Client: A phenylalanine on a helix, flanked by charged side chains, marks this site on an ABM domain-containing protein. The binder is an antibody Fv.

The target: MFVRIVKMSFHPEKIEAFLFNFNEKKEFIRKSAGCRLLELYRDKTNPSIFFTYSYWDTEQDLENYRNSDLFKGVWAKTKVLFNDKPQAWSLDKLTSLP

The starting design: VH: QVQLQESGPGLVKPSETLSLTCTVSGFSLTSQTIHWVRQAPGKGLEWLGVINTDKLKLYNTPFTSRLTISVDTSKNQFSLKLSSVTAADTAVYYCARKDPSDNYHWGQGTLVTVSS VL: EIVLTQSPDFQSVTPKEKVTITCRASQSVENNVHWYQQKPDQSPKLLIKHARKLVSGIPSRFSGSGSGTDFTLTINSLEAEDAATYYCQQDLYPPHTFGQGTKLEIK

In silico complex, binder last:
């Protein structure tokens, strides 16, 4: 299991469209094989900056999702709203404290 | 089966507010997306906006000052209000549900005439 | 706003012929184009979603093609019941927009 973080930045006037689109598909994304958590965050200082935080069982599970029709449809509607280049990280969890 | 039924006054005077209701039946409405579209007589289709059961909304830009879309989840009812109407707002008004598979299901529409 | 331009505006057609209707977007909408049929005094009926995907229950004589800016609806072997107005729609960018419509009549 590893952590996937995606940073996205949107034009201010397109934030509502992003939130609408994400809410429409979030449950299908969460139910993808190997996905164990899906959270959406917004930066407290810059409201145009958002992060998704997700757990995946294996890198293959994430790759299968990223090649799926679900991902392609979600990404098509999301990427047209960006005001800056998105970034993504796949991270090993080194420490976890309850 | 999901059913959509628009209802409204039929006739509205200029400068007043047009009010419509879309009732959705045949499903639990915990996660619904309803679009509003209108069609002037003999004309094409014009998208007005969209709302979901979480009350997230988008409006078509020309309508942002006059249009209010809302939902009452306890009654499975979606509402549209358009203020300061003119003859240009005469149209058949539709509600349409977008399902999780990206299919659009349309109501039968209701004609609203703006006339003195 | 993304403008969708259909061609032709009107076509008079003979049963059994192949009919082609085009939709051109003012900028790329990728595959986010949908096709509707509307008969007089009826609501629009979805035929094709995502440019090419036939909707369940729609006859296989209907097909869609294209991506980006240029899209086509094809009716292979037209039937009399296909007399209607046809619309393309994009839902990639709000505001969602429709083409101006193409009316098909039977000769």
């Amino acid at each position: 299991m590893f952590v996937r973080i995606v940073k996205m930045s949107f034009h201010p006037e397109k934030i509502e469209a992003f939130l609408f689109n994400f809410n429409e598909k979030k449950e299908f994304i969460r139910k993808s094989a190997g996905c164990r958590l899906l959270e959406l965050y917004r930066d407290k200082t810059n409201p145009s900056i958002f992060f998704t935080y997700s757990y995946w069982d294996t890198e293959q599970d994430l790759e299968n999702y990223r090649n799926s029709d679900l991902f392609k449809g979600v990404w098509a509607k999301t990427k047209v709203l960006f005001n800056d280049k998105p970034q993504a990280w796949s991270l090993d969890k080194l420490t976890s404290l309850p | 089966q999901v059913q959509l039924q628009e209802s409204g006054p039929g006739l509205v005077k200029p400068s007043e507010t047009l009010s419509l209701t879309c009732t959705v039946s045949g499903f639990s409405l915990t996660s619904q997306t309803i679009h509003w579209v209108r069609q002037a007589p003999g004309k094409g289709l014009e998208w007005l906006g969209v709302i979901n059961t979480d009350k997230l909304k988008l409006y078509n830009t020309p309508f942002t000052s006059r249009l209010t879309i809302s939902v009452d989840t306890s009654k499975n009812q979606f509402s549209l209000k358009l203020s300061s109407v003119t003859a240009a707002d005469t149209a058949v008004y539709y509600c349409a549900r977008k399902d999780p598979s990206d299919n659009y299901h349309w109501g039968q529409g209701t004609l609203v005439t703006v006339s003195s | 706003e993304i403008v969708l331009t259909q061609s032709p505006d009107f076509q008079s057609v003979t049963p059994k012929e192949k009919v082609t209707i085009t939709c051109r977007a003012s900028q790329s909408v990728e595959n986010n184009v949908h096709w509707y049929q509307q008969k007089p005094d009826q609501s629009p009926k979805l035929l094709i979603k995502h440019a090419r995907k036939l909707v369940s229950g729609i006859p296989s004589r209907f097909s869609g093609s294209g991506s980006g800016t240029d899209f086509t609806l094809t009716i292979n072997s037209l039937e009399a019941e296909d007399a209607a107005t046809y619309y393309c729609q994009q839902d990639l960018y709000p505001p969602h927009t429709f083409g101006q419509g193409t009316k098909l009549e039977i000769k």

How do they meet?

Consultant: With each chain numbered sequentially, that phenylalanine is target F20, surrounded by heavy-chain T33, V50, N52, L56 and L58. The light chain meets target A76, K77, K79 and V80. All structures and outcomes here come from computation, with nothing measured experimentally.

Client: After heavy-chain D54S, does the binder attach better?

Consultant: No, it is predicted to attach about as before. Aspartate and serine at this CDR-H2 position both only graze target N23, so the charge seems to matter little here. The start remains the incumbent, our best design so far.

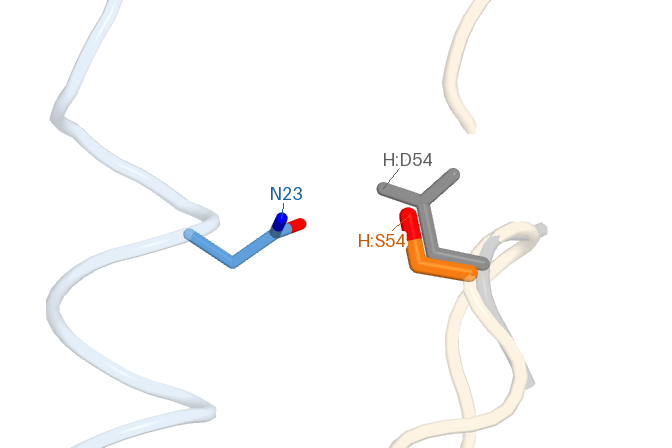
Heavy-chain D54S beside target N23, with the old side chain gray, the new one orange and target residues blue. In every panel, a dashed line is a polar contact in that particular model; the discussion ignores those that don't recur across predictions.

Client: How is binding affected by heavy-chain K98R with light-chain L92D?

Consultant: Very negatively, the prediction says. Heavy-chain K98 in CDR-H3 forms a salt bridge with target E24, while light-chain L92 in CDR-L3 rests against target A76 and K77. The variant cannot be placed reliably, and this step doesn't separate the two mutations.

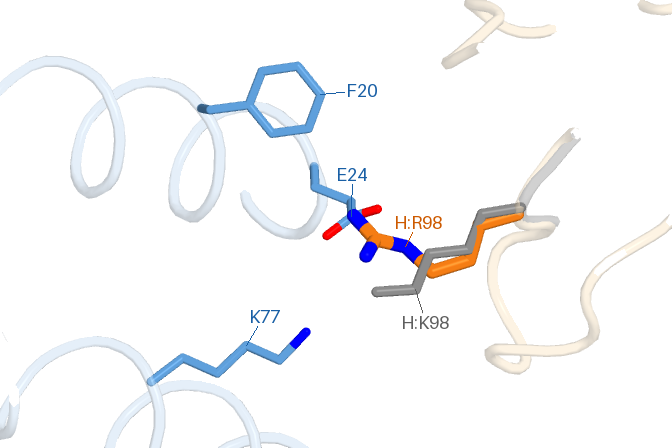
Heavy-chain K98R, overlaid on the earlier pose, with target F20, E24 and K77.

Client: Is binding impaired by heavy-chain L58K with light-chain L92D?

Consultant: Yes, predicted binding is severely impaired. Heavy-chain L58 in CDR-H2 lies against target E16, A17 and F20. Two packing leucines become charged, plausibly spoiling both patches, but no trustworthy pose shows how.

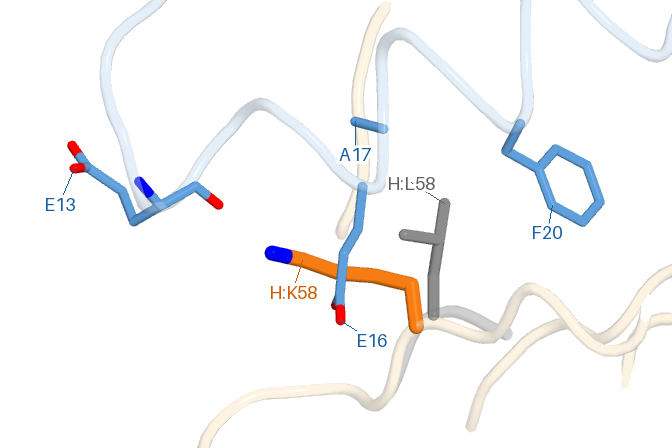
Heavy-chain L58K, overlaid on the earlier pose, with target E13, E16, A17 and F20.

Client: If the incumbent acquires heavy-chain T33N and light-chain D91E, which way does binding move?

Consultant: Probably nowhere; the prediction stays flat. The CDR-H1 asparagine keeps the packing against target F20 and adds a hydrogen bond to target E24. However, the longer CDR-L3 glutamate loses aspartate's salt bridge and backbone hydrogen bond to target K77, and heavy-chain D102 nears the like-charged target E24. Gains and losses may cancel.

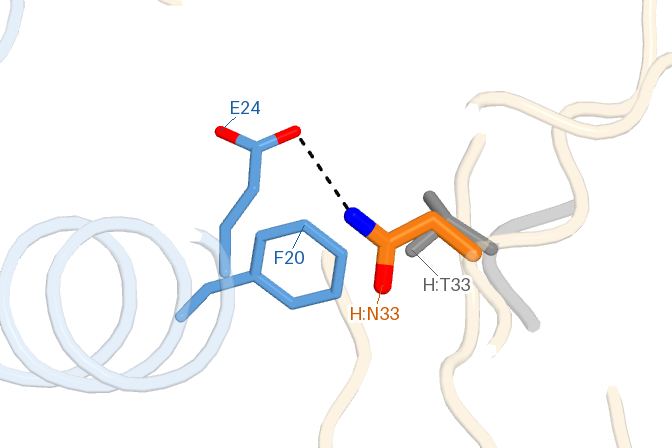
Heavy-chain T33N with target F20 and E24.

Client: Does it attach better after heavy-chain I51F and light-chain N32R?

Consultant: No, less well, as modelled. Heavy-chain position 51 only brushes target F20 either way. In CDR-L1, arginine turns a faint contact into a positive charge beside target K77, and light-chain D91 loses its backbone hydrogen bond to that lysine. Repulsion is a plausible contributor.

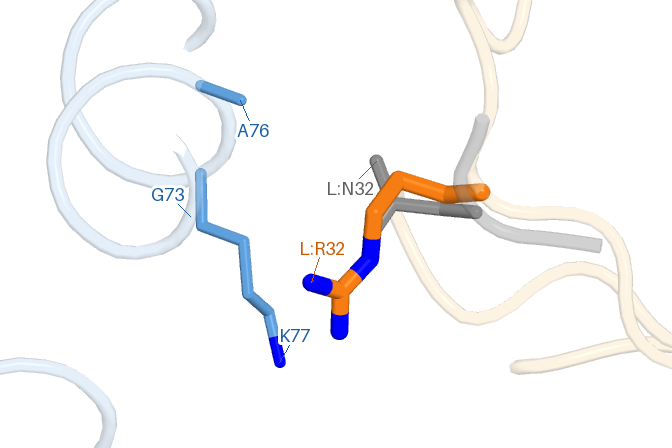
Light-chain N32R with target G73, A76 and K77.

Client: How does light-chain L92K affect binding?

Consultant: Negatively, by a large predicted margin. Leucine's packing against target A76 and K77 gives way to an uncertain pose. This lone mutation suggests that the spot suits a nonpolar side chain far better than one lysine facing another.

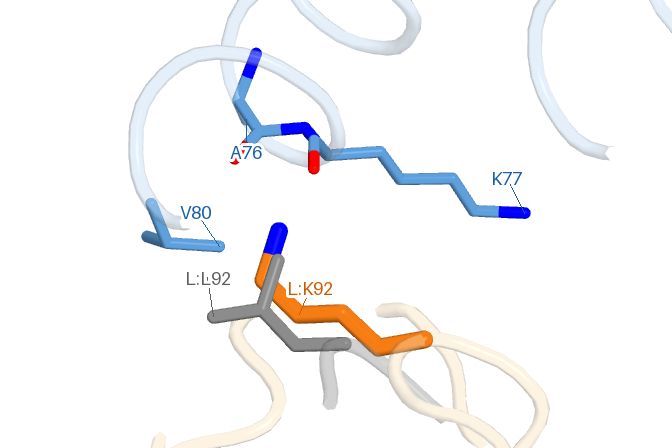
Light-chain L92K, overlaid on the earlier pose, with target A76, K77 and V80.

Client: Is binding impaired by light-chain N32E and H96Y?

Consultant: Not at all; it's predicted to be enhanced, and both enter the incumbent. The glutamate, like the asparagine, only skims target K77, while the CDR-L3 tyrosine just reaches target N21 where histidine has no stable contact. Longer-range charge attraction may help, but such faint contacts explain little.

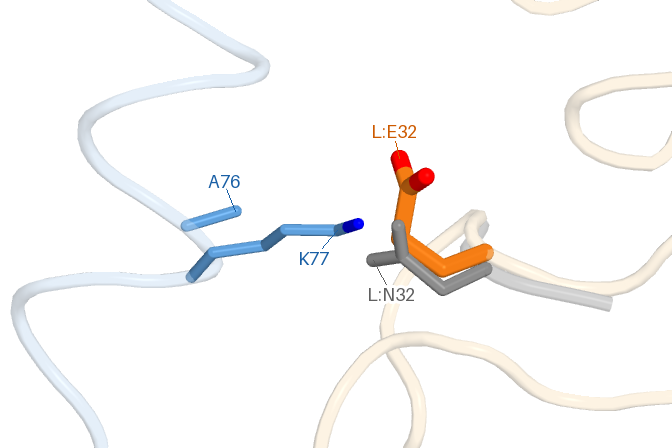
Light-chain N32E with target A76 and K77.

Client: Suppose the incumbent acquires light-chain Y93L. Where does binding go?

Consultant: Upward, by the prediction, so leucine is kept. In the incumbent, this CDR-L3 tyrosine hydrogen-bonds to target K14 and lies against target K14, V80 and L81. Leucine retains only the valine contact. That is a sensible nonpolar pairing, but the contacts don't explain the gain.

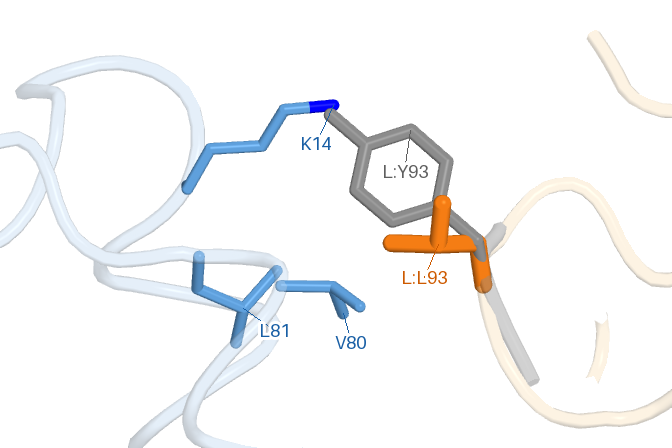
Light-chain Y93L with target K14, V80 and L81.

Client: Is attachment better after heavy-chain L58K and light-chain Y96W?

Consultant: No, it's computed to be weaker. Lysine trades leucine's packing for a salt bridge with target E16, and tryptophan loses the faint touch on target N21. Nearby contacts rearrange, with heavy-chain T33 also leaving target F20. Uncovering that ring may cost more than the salt bridge returns.

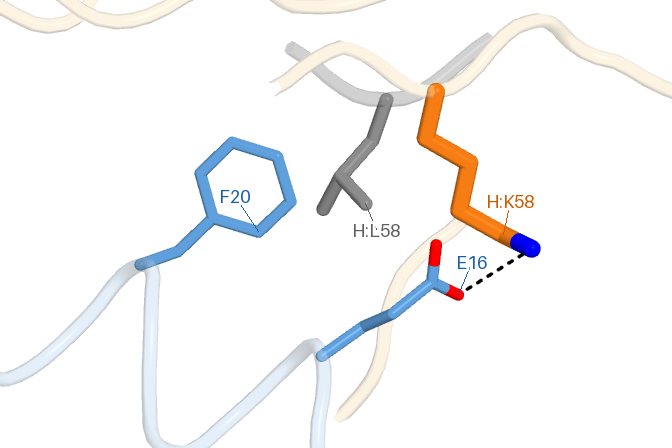
Heavy-chain L58K with target E16 and F20, the old binder overlaid on the new pose.

Client: How is binding affected by heavy-chain S101Y?

Consultant: It isn't, really, in the prediction. This CDR-H3 serine has no lasting contact, whereas tyrosine leans on target F28. The added aromatic contact brings no clear benefit, so serine stays.

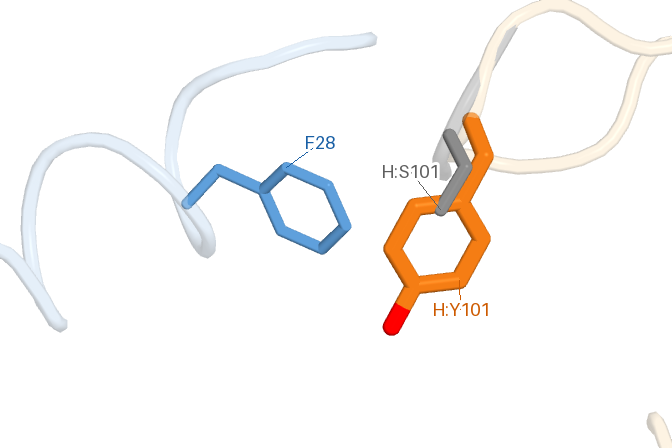
Heavy-chain S101Y with target F28.

Client: Do heavy-chain I51V and light-chain L92Q impair binding?

Consultant: Yes, modelled binding is impaired. Heavy-chain position 51 remains peripheral. Glutamine hydrogen-bonds to the backbone of target A76 and still meets target K77, but gives up leucine's packing against target A76 and V80. Heavy-chain N52 also loses its hydrogen bond to target N23. Either loss could matter.

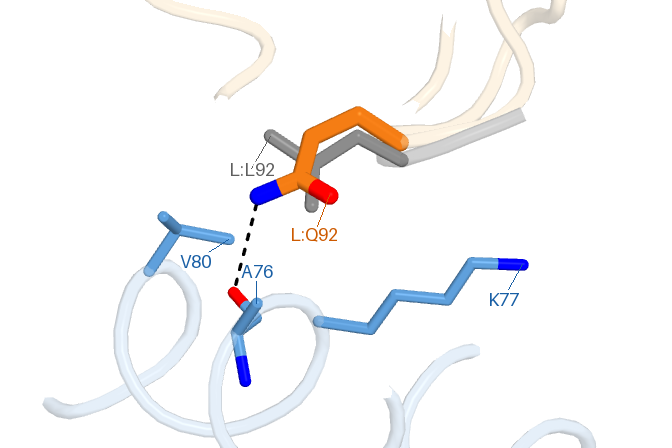
Light-chain L92Q with target A76, K77 and V80.

Client: With heavy-chain D54L and light-chain L93Y, which way would binding move?

Consultant: Downward is the expectation. In the incumbent, heavy-chain D54 has a hydrogen bond to target N23 and a salt bridge with target K26; leucine merely rests against the former. Heavy-chain N52 loses its bond to target N23 too. The tyrosine regains its old contacts but is already the less favored residue there, so both mutations may contribute.

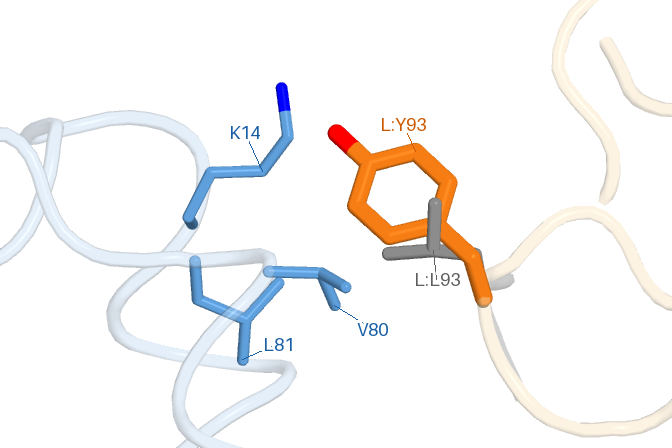
Light-chain L93Y with target K14, V80 and L81.

Client: After heavy-chain P100Q and light-chain P94D, does it attach better?

Consultant: Yes, it is predicted to attach better, and both carry forward. Glutamine in CDR-H3 keeps proline's contact with target F28. Aspartate in CDR-L3 swaps packing against target A17 for glancing contacts with target K14 and A17. Removing prolines may let the loops settle, though the contacts offer no clear reason.

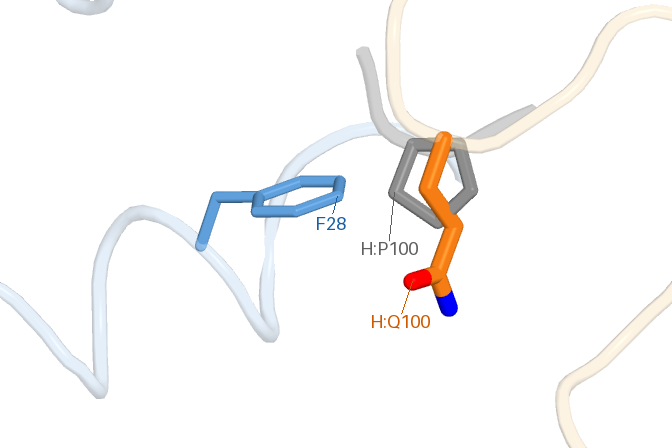
Heavy-chain P100Q with target F28.

Client: How do light-chain E32Q and Y96F affect binding?

Consultant: Hardly at all, as computed, so the incumbent stands. Glutamate only grazes target G73, whereas glutamine settles against target K77; phenylalanine loses tyrosine's slight contact with target N21. Neither the charge nor the hydroxyl looks essential.

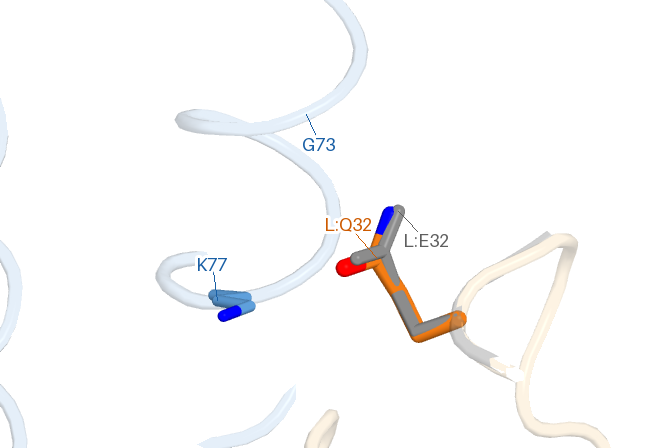
Light-chain E32Q with target G73 and K77.

Client: Is binding impaired by light-chain K53H and L93Y?

Consultant: Yes, heavily, according to the prediction. The CDR-L2 lysine forms a salt bridge with target D69, which the shorter, mostly neutral histidine loses. Tyrosine lies against target V80 where leucine now sits loosely, and light-chain E30 comes off target A76. The broken bridge is a suspect, but this step doesn't isolate it.

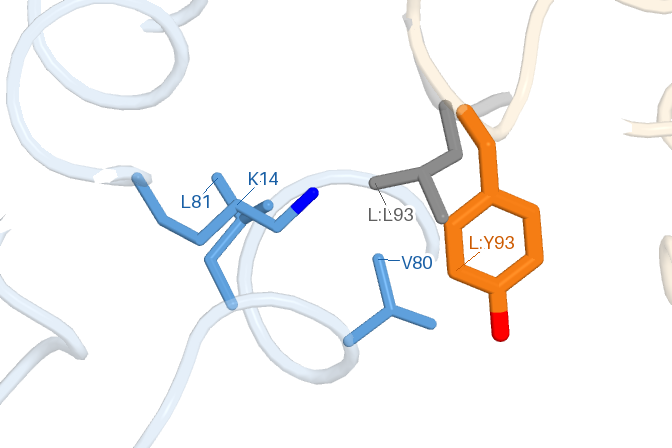
Light-chain L93Y with target K14, V80 and L81.

Client: If the incumbent takes heavy-chain V50I and N52S, where does binding head?

Consultant: Most likely downward, as modelled. Both CDR-H2 positions still meet target F20, but the shorter serine lacks asparagine's hydrogen bond to target N23. New contacts elsewhere, with target L19, K26 and E27, apparently don't compensate.

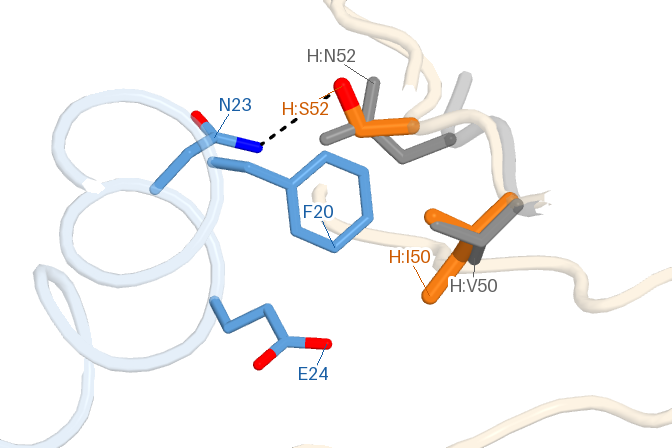
Heavy-chain N52S and V50I with target F20, N23 and E24.

Client: Does heavy-chain S101L make it attach better?

Consultant: No, predicted attachment is about as before. Neither serine nor leucine holds a contact with the target, and the mutation is left behind.

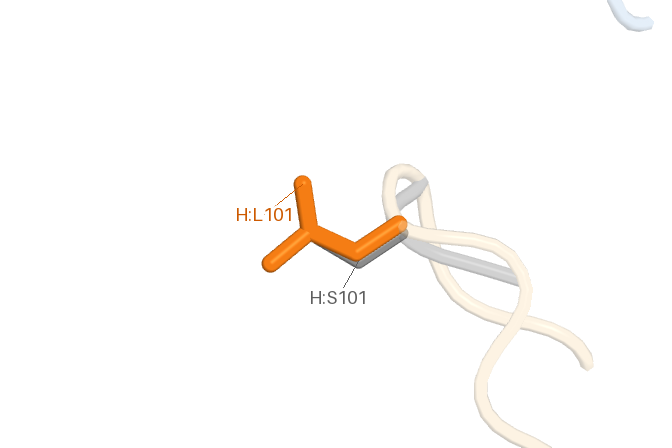
Heavy-chain S101L, with no target residue near enough to draw.

Client: How is binding affected by heavy-chain S31K and Q32I?

Consultant: Positively, in the prediction, and both are kept. Neither original CDR-H1 residue engages the target steadily, nor does the isoleucine. The long lysine, however, forms a salt bridge with target E27 and hydrogen bonds to the side chain and backbone of target N23. Heavy-chain T33 leaves target F20 and joins heavy-chain N52 in hydrogen-bonding to target E24, which loses its bridge to heavy-chain K98. This polar network plausibly helps, though the credit belongs to the pair.

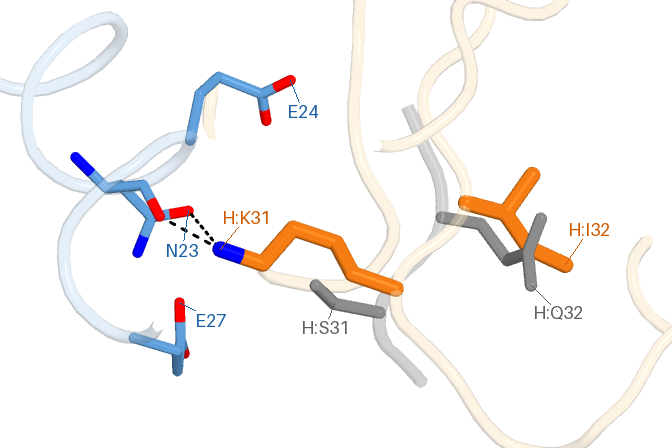
Heavy-chain S31K and Q32I with target N23, E24 and E27.

Client: Which design is best overall?

Consultant: The one carrying heavy-chain S31K, Q32I and P100Q with light-chain N32E, Y93L, P94D and H96Y. It is predicted to bind far better than the start, through a confidently modelled interface.

Its sequence: VH: QVQLQESGPGLVKPSETLSLTCTVSGFSLTKITIHWVRQAPGKGLEWLGVINTDKLKLYNTPFTSRLTISVDTSKNQFSLKLSSVTAADTAVYYCARKDQSDNYHWGQGTLVTVSS VL: EIVLTQSPDFQSVTPKEKVTITCRASQSVENEVHWYQQKPDQSPKLLIKHARKLVSGIPSRFSGSGSGTDFTLTINSLEAEDAATYYCQQDLLDPYTFGQGTKLEIK

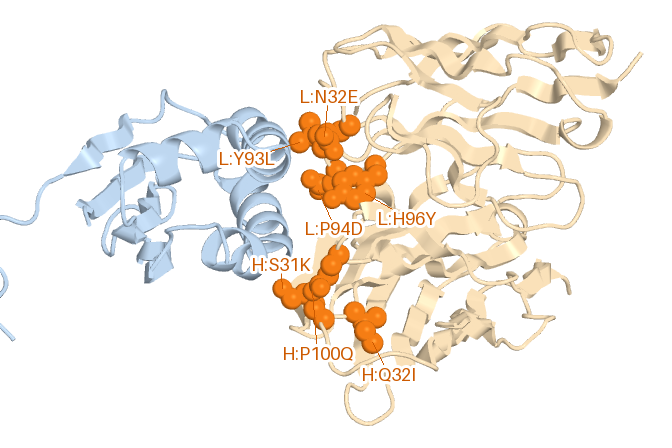
The whole final complex, target pale blue and binder pale orange, with side chains that differ from the start as orange spheres.

Client: What does this target want from a binder?

Consultant: The predictions favor a nonpolar cover for target F20, from heavy-chain V50, L56 and L58, bordered by hydrogen-bonding side chains at heavy-chain 31, 33, 52 and 54 for target N23 and E24. On the light-chain side, they favor leucines at 92 and 93 against target A76, K77 and V80, the preferences best supported by single mutations.

The favored design also matches charges: heavy-chain K31 and D102 pair with target E27 and K25, and light-chain E30, K53 and D91 with target K79, D69 and K77, respectively.

The predictions argue against charge at light-chain 92 and tyrosine at light-chain 93. Less certainly, since those mutations come in pairs, they discourage positive charge at light-chain 32 or heavy-chain 58, and giving up light-chain K53 or heavy-chain N52. Extra bulk at heavy-chain 101 earns no clear predicted gain, even when it adds a contact.